Side-chain swaps in a minibinder against a tail fiber assembly protein

The target is a tail fiber assembly protein from Enterobacterales.

Target sequence: MTNYIYSANNNAFFPTSFIDAYSDFNLSDAVEVDDSVYLEFITPPVGKIRIAGGDGFPAWGDIPPLTKEQLVEQAGTKKQCLMAEATVSMAPLQDADDIGEATDEELAQLKAWKKYRVMLNRVDTSLGADAVWPTPPA

Starting binder sequence: MSLKEMEEIVKEELKKTVRLFLDFDKLITIVAASVNDSDYREFAEELLEIMKILFSIARILQSMLERVRREQ

This is the structural model for those sequences.
């Protein structure tokens, strides 16, 4: 006697105690599974997702690799984040320079951040994973 | 309200609750595919807790449905 059935067609577990809830599902493919199988397969390990096995039971599959389009989007997001962080780091240095009170060290650091932002703006995010990133100032 | 009407209402609420339970099961797999390990663990724990609550609600509704049927 089991608390769960697994349907490969639905790639989902159905608790057996709620039979009146399933009238709209086709569960003719479902198999009884132990509670331990249910508990294992509702929380994927890192890098895995639940898939329907060829034997009608749950199995682990690999997460599909990101598409080129997704990698380009990630690179775009990274560029935006790094630009924002650079701007925050520059702000007090720029203020010091604006009022004529920047030390030589602050002026050098400000120039380094400005150079970094120029290089960052030129990063070609359409290259996705192959995009080349500048190193921020120390 | 007749017992028959009560039966149909309880049955419909049970279906809705189970559908939410299944939707959160799908959400765990999406989170597992989409976030890093540390964020995943926290999200998964919260989602599993929601699923436990939905399971408890469904169990109560099923019990009510069975009682309503016995009184017909």
């Amino acid at each position: 006697m089991t608390n769960y059935i697994y349907s490969a067609n639905n790639n989902a577990f159905f608790p057996t105690s709620f039979i009146d809830a399933y009238s709209d599902f086709n569960l003719s493919d479902a198999v009884e599974v132990d509670d331990s199988v249910y508990l294992e397969f509702i929380t994927p390990p890192v890098g895995k997702i639940r898939i329907a096995g060829g034997d009608g039971f749950p199995a682990w599959g690999d997460i599909p690799p990101l598409t080129k389009e997704q990698l380009v989007e990630q690179a775009g997001t990274k560029k935006q984040c790094l630009m924002a962080e650079a701007t925050v780091s520059m702000a007090p240095l720029q203020d010091a320079d604006d009022i004529g009170e920047a030390t030589d060290e602050e002026l050098a650091q400000l120039k380094a951040w400005k150079k970094y932002r120029v290089m960052l703006n030129r990063v070609d995010t359409s290259l996705g994973a192959d995009a080349v990133w500048p190193t921020p100032p120390a | 309200m007749s017992l028959k009407e009560m039966e149909e209402i309880v049955k419909e609420e049970l279906k809705k609750t189970v559908r939410l339970f299944l939707d959160f099961d799908k959400l765990i797999t999406i989170v597992a595919a989409s976030v890093n390990d540390s964020d995943y663990r926290e999200f998964a724990e919260e989602l599993l807790e929601i699923m436990k609550i939905l399971f408890s609600i469904a169990r109560i509704l099923q019990s009510m449905l069975e009682r309503v049927r016995r009184e017909q």

None of these binders has been made or tested, and every structure and binding effect is a computed prediction.

The first candidate swaps Asp25Thr in the binder's first helix and Arg69Leu in its second, and the pair is predicted to disfavor binding. In the starting design, Asp25 forms a salt bridge with target Arg50, and Arg69 forms one with target Asp20. Both replacements are uncharged, but the candidate has no reliable modelled pose, so we cannot see what they do instead. The starting design remains the running best.

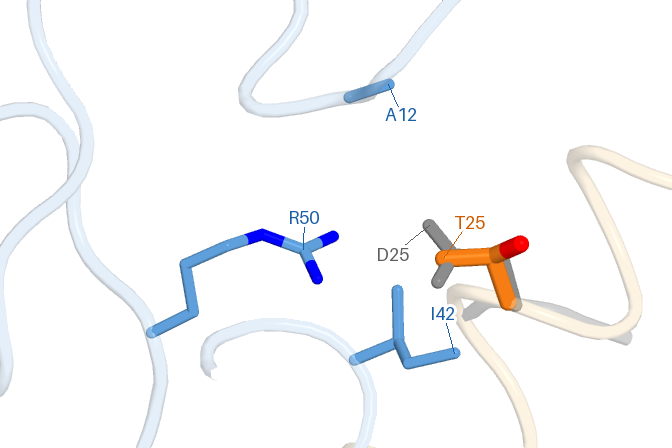
Asp25Thr laid onto the earlier pose near target Ala12, Ile42 and Arg50, with the old side chain gray, the new one orange and target residues blue. In every panel, a dashed line is a polar contact in that particular model; only those that persist from model to model count as bonds in the text.

With Leu14Ile and Leu22Trp, both in the first helix, predicted binding is weaker than that of the running best. Leu14 rests against target Ala21, and Leu22 against target Phe14 and Phe25. The model cannot place this candidate with confidence. Tryptophan may be too bulky between those rings, though isoleucine's branching near the backbone could also matter. Neither swap is kept.

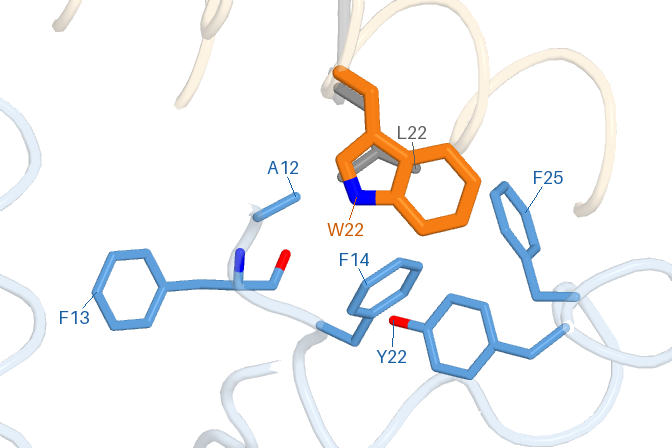
Leu22Trp laid onto the earlier pose, with target Phe14, Tyr22 and Phe25.

Following Lys11Arg and Phe21His in the first helix, the target is expected to be bound better than by the running best. Position 11 only grazes target Asp20, before and after. Phe21 just brushes target Pro15 and Tyr38, whereas His21, with its polar ring, hydrogen bonds to Tyr38. Binder Phe55 also shifts from target Phe18 toward Tyr4 and Tyr38. Histidine makes the more visible change, but the swaps are not separated, and both enter the running best.

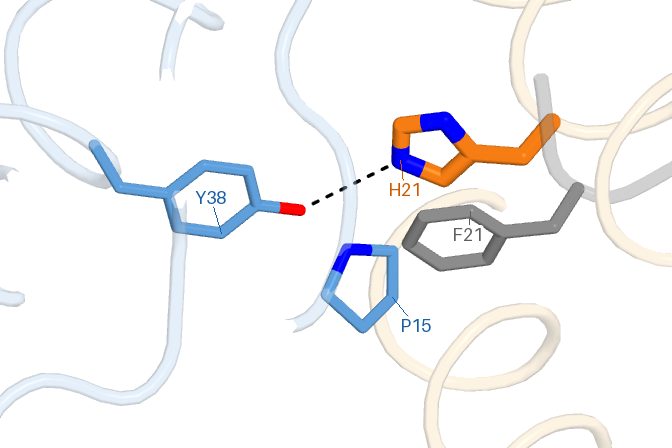
Phe21His with target Pro15 and Tyr38.

Swapping His21Ile together with Leu65Gln, in the second helix, is predicted to disfavor binding strongly. Isoleucine has neither histidine's flat ring nor any means of making its hydrogen bond to target Tyr38, and glutamine replaces a leucine that lies against target Asp20. No dependable pose emerges to show which matters more, and both are dropped.

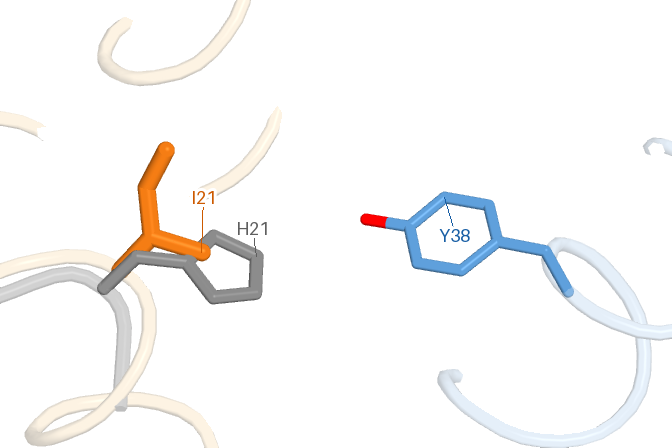
His21Ile with target Tyr38.

The next candidate carries Phe55His alone, and its computed binding is weaker than that of the running best. From the second helix, Phe55 contacts target Tyr4, Pro15 and Tyr38. The histidine version has no trustworthy pose, but a single swap allows a cleaner inference: this patch of rings probably suits a hydrophobic phenyl group better than a smaller, polar ring. Phe55 stays.

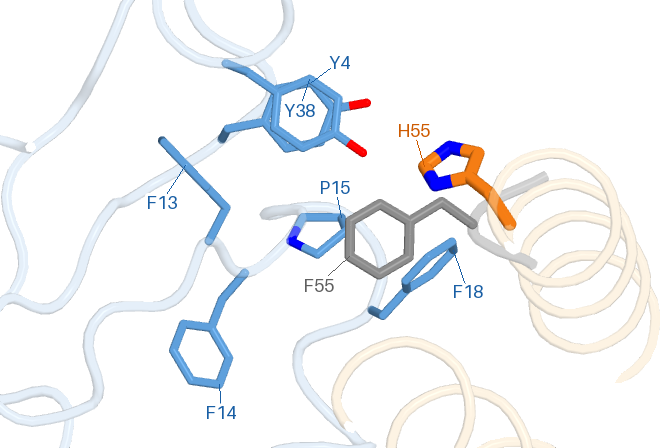
Phe55His with target Tyr4, Pro15, Phe18 and Tyr38.

After Asp25Gln and Thr29Gln, a turn apart on the first helix, the target is predicted to be bound better than by the running best. Gln25 gives up the salt bridge to target Arg50, but lies against Ala12, Phe13 and Ile42 and hydrogen bonds to the Phe13 backbone. Thr29 touches target Ile49, while the longer Gln29 lies along Arg50 and hydrogen bonds to its backbone. Glutamine's reach and amide tip plausibly suit the exposed backbone of these target strands. Both swaps are carried forward, so the Arg50 salt bridge appears dispensable.

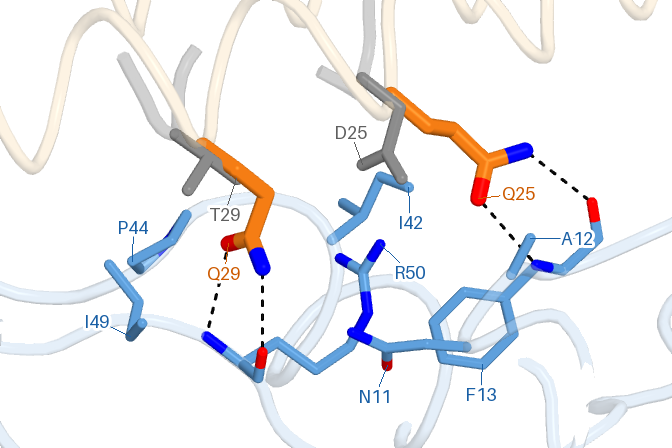
Asp25Gln and Thr29Gln with target Ala12, Phe13, Ile42, Ile49 and Arg50.

The combination of Gln25Tyr and Arg59Lys is predicted to disfavor binding sharply. Tyrosine puts a large, rigid ring where Gln25 reaches the backbone of target Phe13. Lysine keeps the charge of Arg59, which leans on target Phe18 from the second helix. With no credible pose, crowding at position 25 is only a reasonable guess. The running best is unchanged.

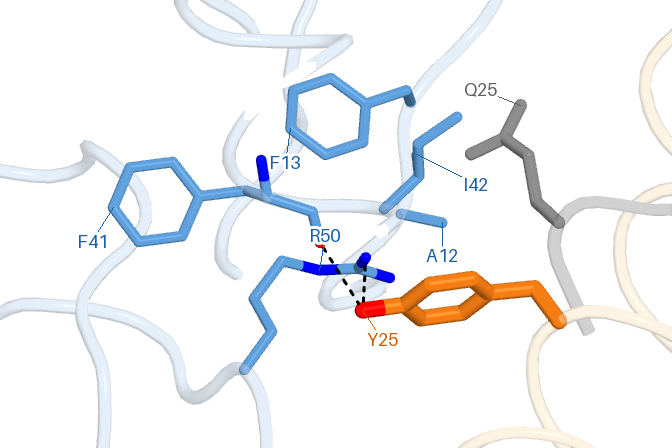
Gln25Tyr with target Ala12, Phe13, Ile42 and Arg50.

For the candidate with Ala32Met and Tyr40Phe, modelled binding is weaker than that of the running best. Ala32, in the first helix, touches target Pro44, and methionine extends that contact to Thr43. Tyr40, in the second helix, rests on Pro44 and hydrogen bonds to its backbone. Phe40 lacks the hydroxyl and keeps no steady contact, and binder Ile28 and Asp37 also lose their hold on this target loop. The hydroxyl may anchor this region, although methionine's bulk could contribute to the loss. Neither is kept.

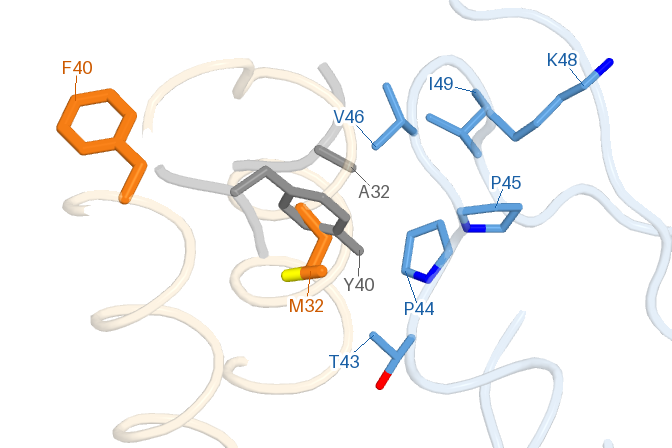
Ala32Met and Tyr40Phe with target Thr43, Pro44 and Val46.

Following Gln25Asp and Gln29Asn, the target is expected to be bound worse than by the running best. Both shorter side chains keep their hydrogen bonds to the target backbone, and Asp25 restores the Arg50 salt bridge. However, position 25 no longer lies against target Ala12 and Phe13, binder Ile28 leaves Thr43 and Pro44, and His21 loses its bond to Tyr38. The glutamines are retained, perhaps favored because their length lets the surrounding helix sit better.

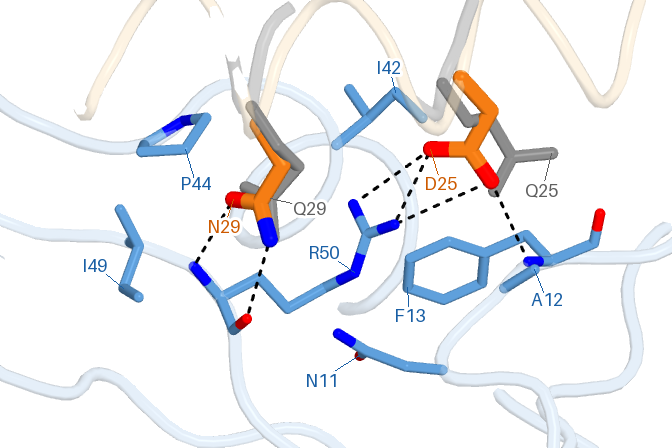
Gln25Asp and Gln29Asn with target Phe13, Ile42, Ile49 and Arg50.

The single swap Val18Ala, in the first helix, is predicted to favor binding. Val18 contacts target Ala21 and Tyr22. Ala18 instead nestles against Phe18 and Tyr22, and its backbone hydrogen bonds to Tyr22. Binder Lys15 gains a salt bridge to target Asp24, while His21 trades its Tyr38 hydrogen bond for contact with Pro15, so that bond is evidently not essential. The smaller side chain probably lets the helix settle closer. Ala18 joins the running best.

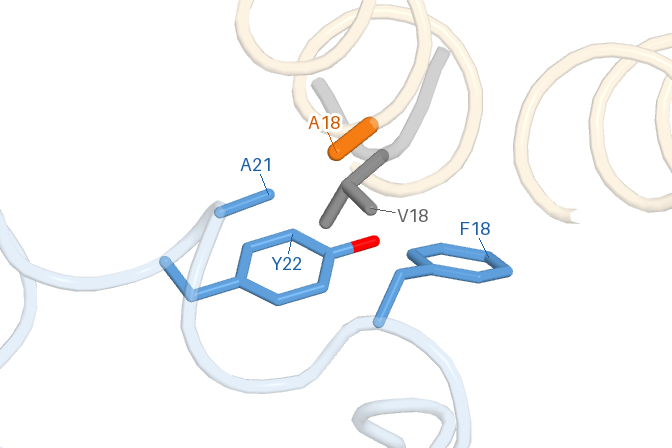
Val18Ala with target Phe18, Ala21 and Tyr22.

With Asn36Ser and Arg59Glu, predicted binding is on par with that of the running best. Position 36, in the loop between the binder's helices, makes no lasting target contact as either residue. Glu59 keeps arginine's contact with target Phe18 and adds a hydrogen bond to Ser17. The new bond brings no clear benefit, and the swaps are not adopted.

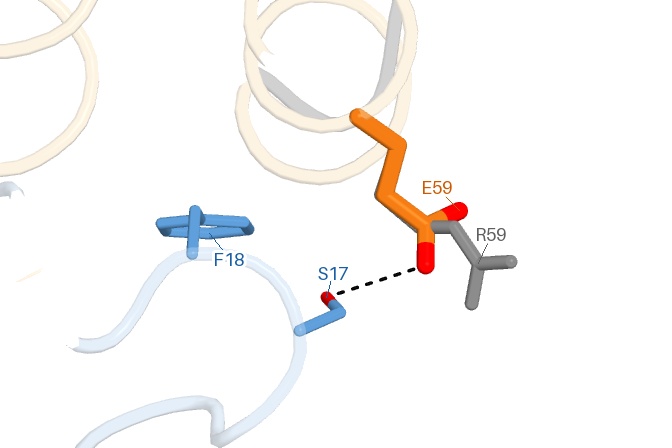
Arg59Glu with target Ser17 and Phe18.

After Ala33Arg and Arg59Glu, the target is expected to be bound about as well as by the running best. Ala33, late in the first helix, hardly reaches target Ile49 and Ile63. Arg33 lies against Ile49, but neighboring Ala32 loses target Pro44. Glu59 again meets Ser17 and Phe18. Two level results suggest that position 59 tolerates either charge. The running best stands.

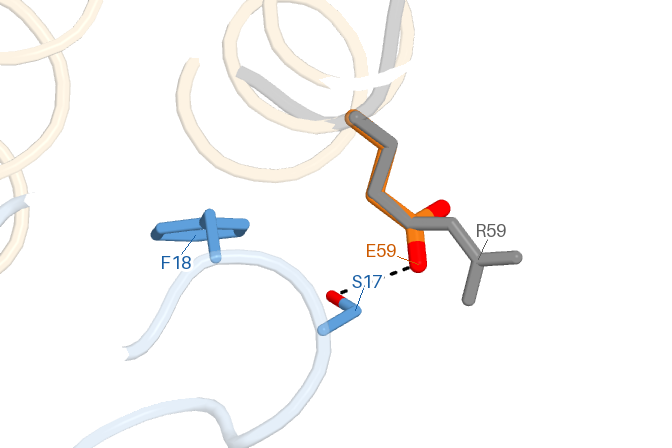
Arg59Glu, from the candidate that also carries Ala33Arg, with target Ser17 and Phe18.

On its own, Ala58Val in the second helix is predicted to disfavor binding heavily. Ala58 sits against target Phe18, whereas Val58 has no stable contact. The effect spreads to the first helix, where Ala18 loses target Phe18, Leu14 loses Ala21 and Lys15 loses Asp24. His21 regains its bond to target Tyr38 without rescuing the result. Valine's extra methyl groups probably do not fit beside Phe18 and displace the binder. Ala58 stays.

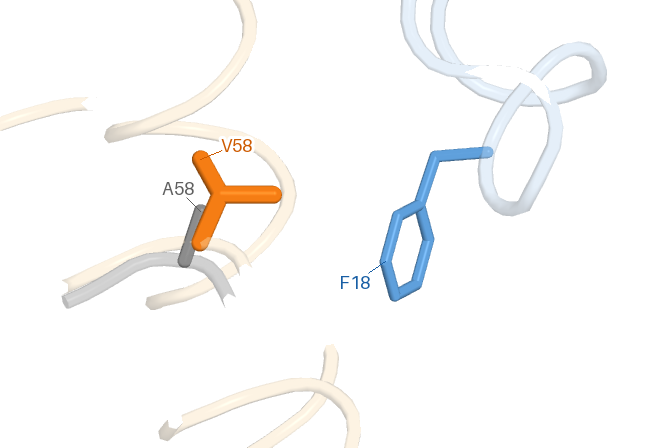
Ala58Val with target Phe18, the old binder laid onto the new pose.

For Lys15Arg with Arg41Lys, computed binding is about level with that of the running best. Arg15 loses lysine's salt bridge to target Asp24 and merely skims Ala21. In the second helix, the faint contact of Arg41 with target Val46 disappears with lysine. The level outcome suggests that neither contact carries much weight, and the swaps are left behind.

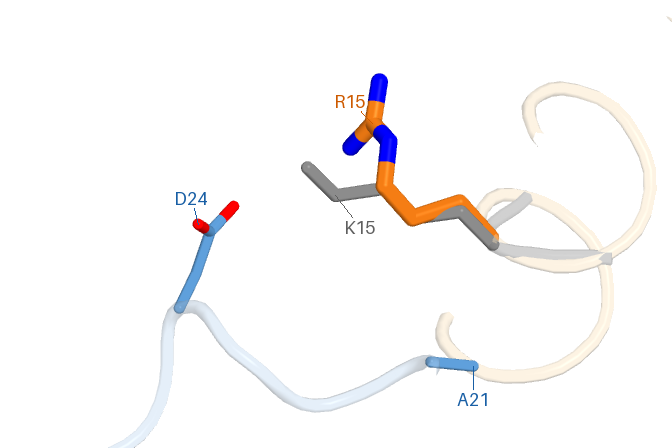
Lys15Arg with target Ala21 and Asp24.

Following Leu22His and Gln25Arg, the target is predicted to be bound far worse than by the running best. Histidine brings polarity to where Leu22 meets target Phe14 and Phe25. Arginine replaces the glutamine at the target's Phe13 backbone with a longer, positive side chain near Arg50. Either could be costly, and the pose is too uncertain to tell. Both are discarded.

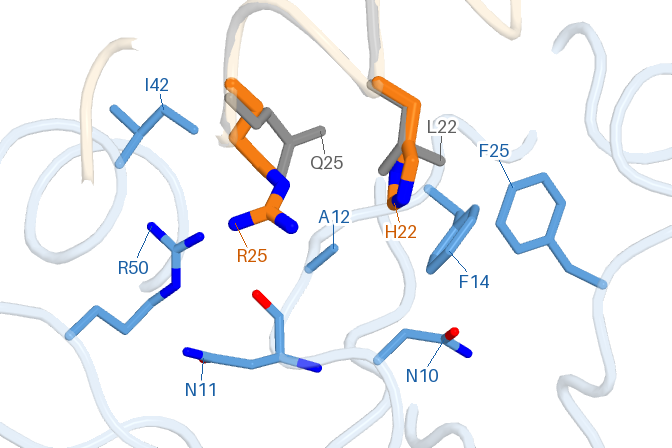
Leu22His and Gln25Arg laid onto the earlier pose, with target Phe14, Phe25, Ile42 and Arg50.

Together, Leu22Met and Ala32Trp are predicted to disfavor binding markedly. Met22 keeps leucine's contacts with target Phe14 and Phe25 and adds Tyr22, while Trp32 covers target Thr43 as well as Pro44. Yet binder Leu14 and Ala18 both lose target Phe18, and the backbone bond from Ala18 to Tyr22 breaks. The larger side chains may prop the helix out of its close fit, though neither can be singled out. Neither is kept.

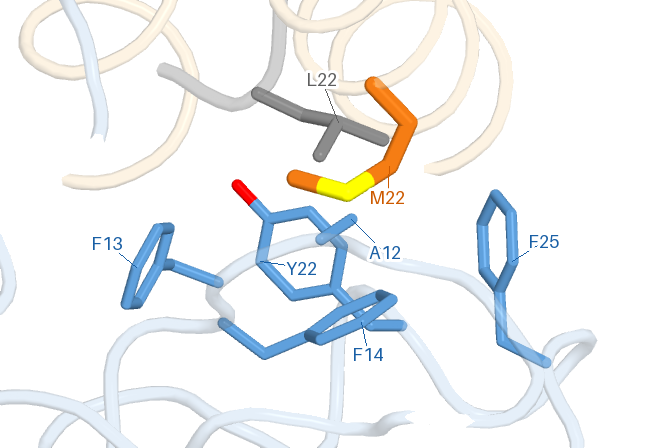
Leu22Met with target Phe14, Tyr22 and Phe25.

The best design overall carries Lys11Arg, Val18Ala, Phe21His, Asp25Gln and Thr29Gln. It is predicted to bind far better than the starting design, with a confidently modelled interface.

Final binder sequence: MSLKEMEEIVREELKKTARLHLDFQKLIQIVAASVNDSDYREFAEELLEIMKILFSIARILQSMLERVRREQ

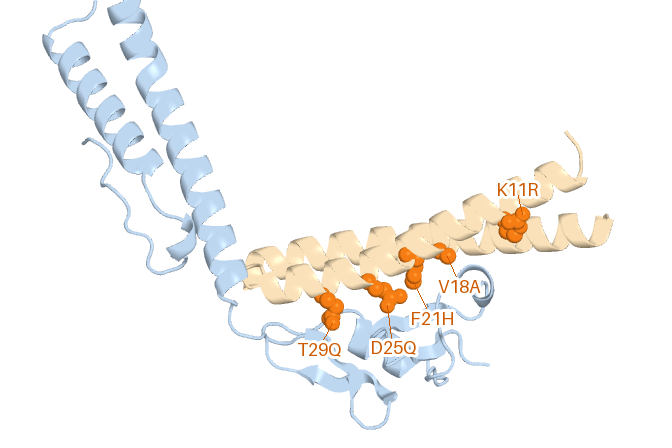
The final complex, with the target pale blue, the binder pale orange and side chains that differ from the start as orange spheres.

The predictions favor a close fit around target Phe18, which binder Leu14, Ala18, Phe55, Ala58, Arg59 and Gln62 surround. Single swaps give the firmest guidance here: alanine over valine at both 18 and 58, and phenylalanine over histidine at 55, facing target Tyr4, Pro15 and Phe18.

Paired swaps give more tentative advice. They favor histidine at 21 beside target Pro15, leucine at 22 against Phe14 and Phe25, and glutamines at 25 and 29 to reach the backbone of Phe13 and Arg50. At target Pro44, they favor a small Ala32 and a Tyr40 with its hydroxyl. Binder positions 15, 33, 36, 41 and 59 appear to tolerate some change.

The predictions argue against extra bulk at 18 and 58, probably also at 22 and 32, and against tyrosine or arginine at 25. An added salt bridge or hydrogen bond is not enough by itself, since the favored designs are those whose helices appear to sit snugly on the target's aromatic surface.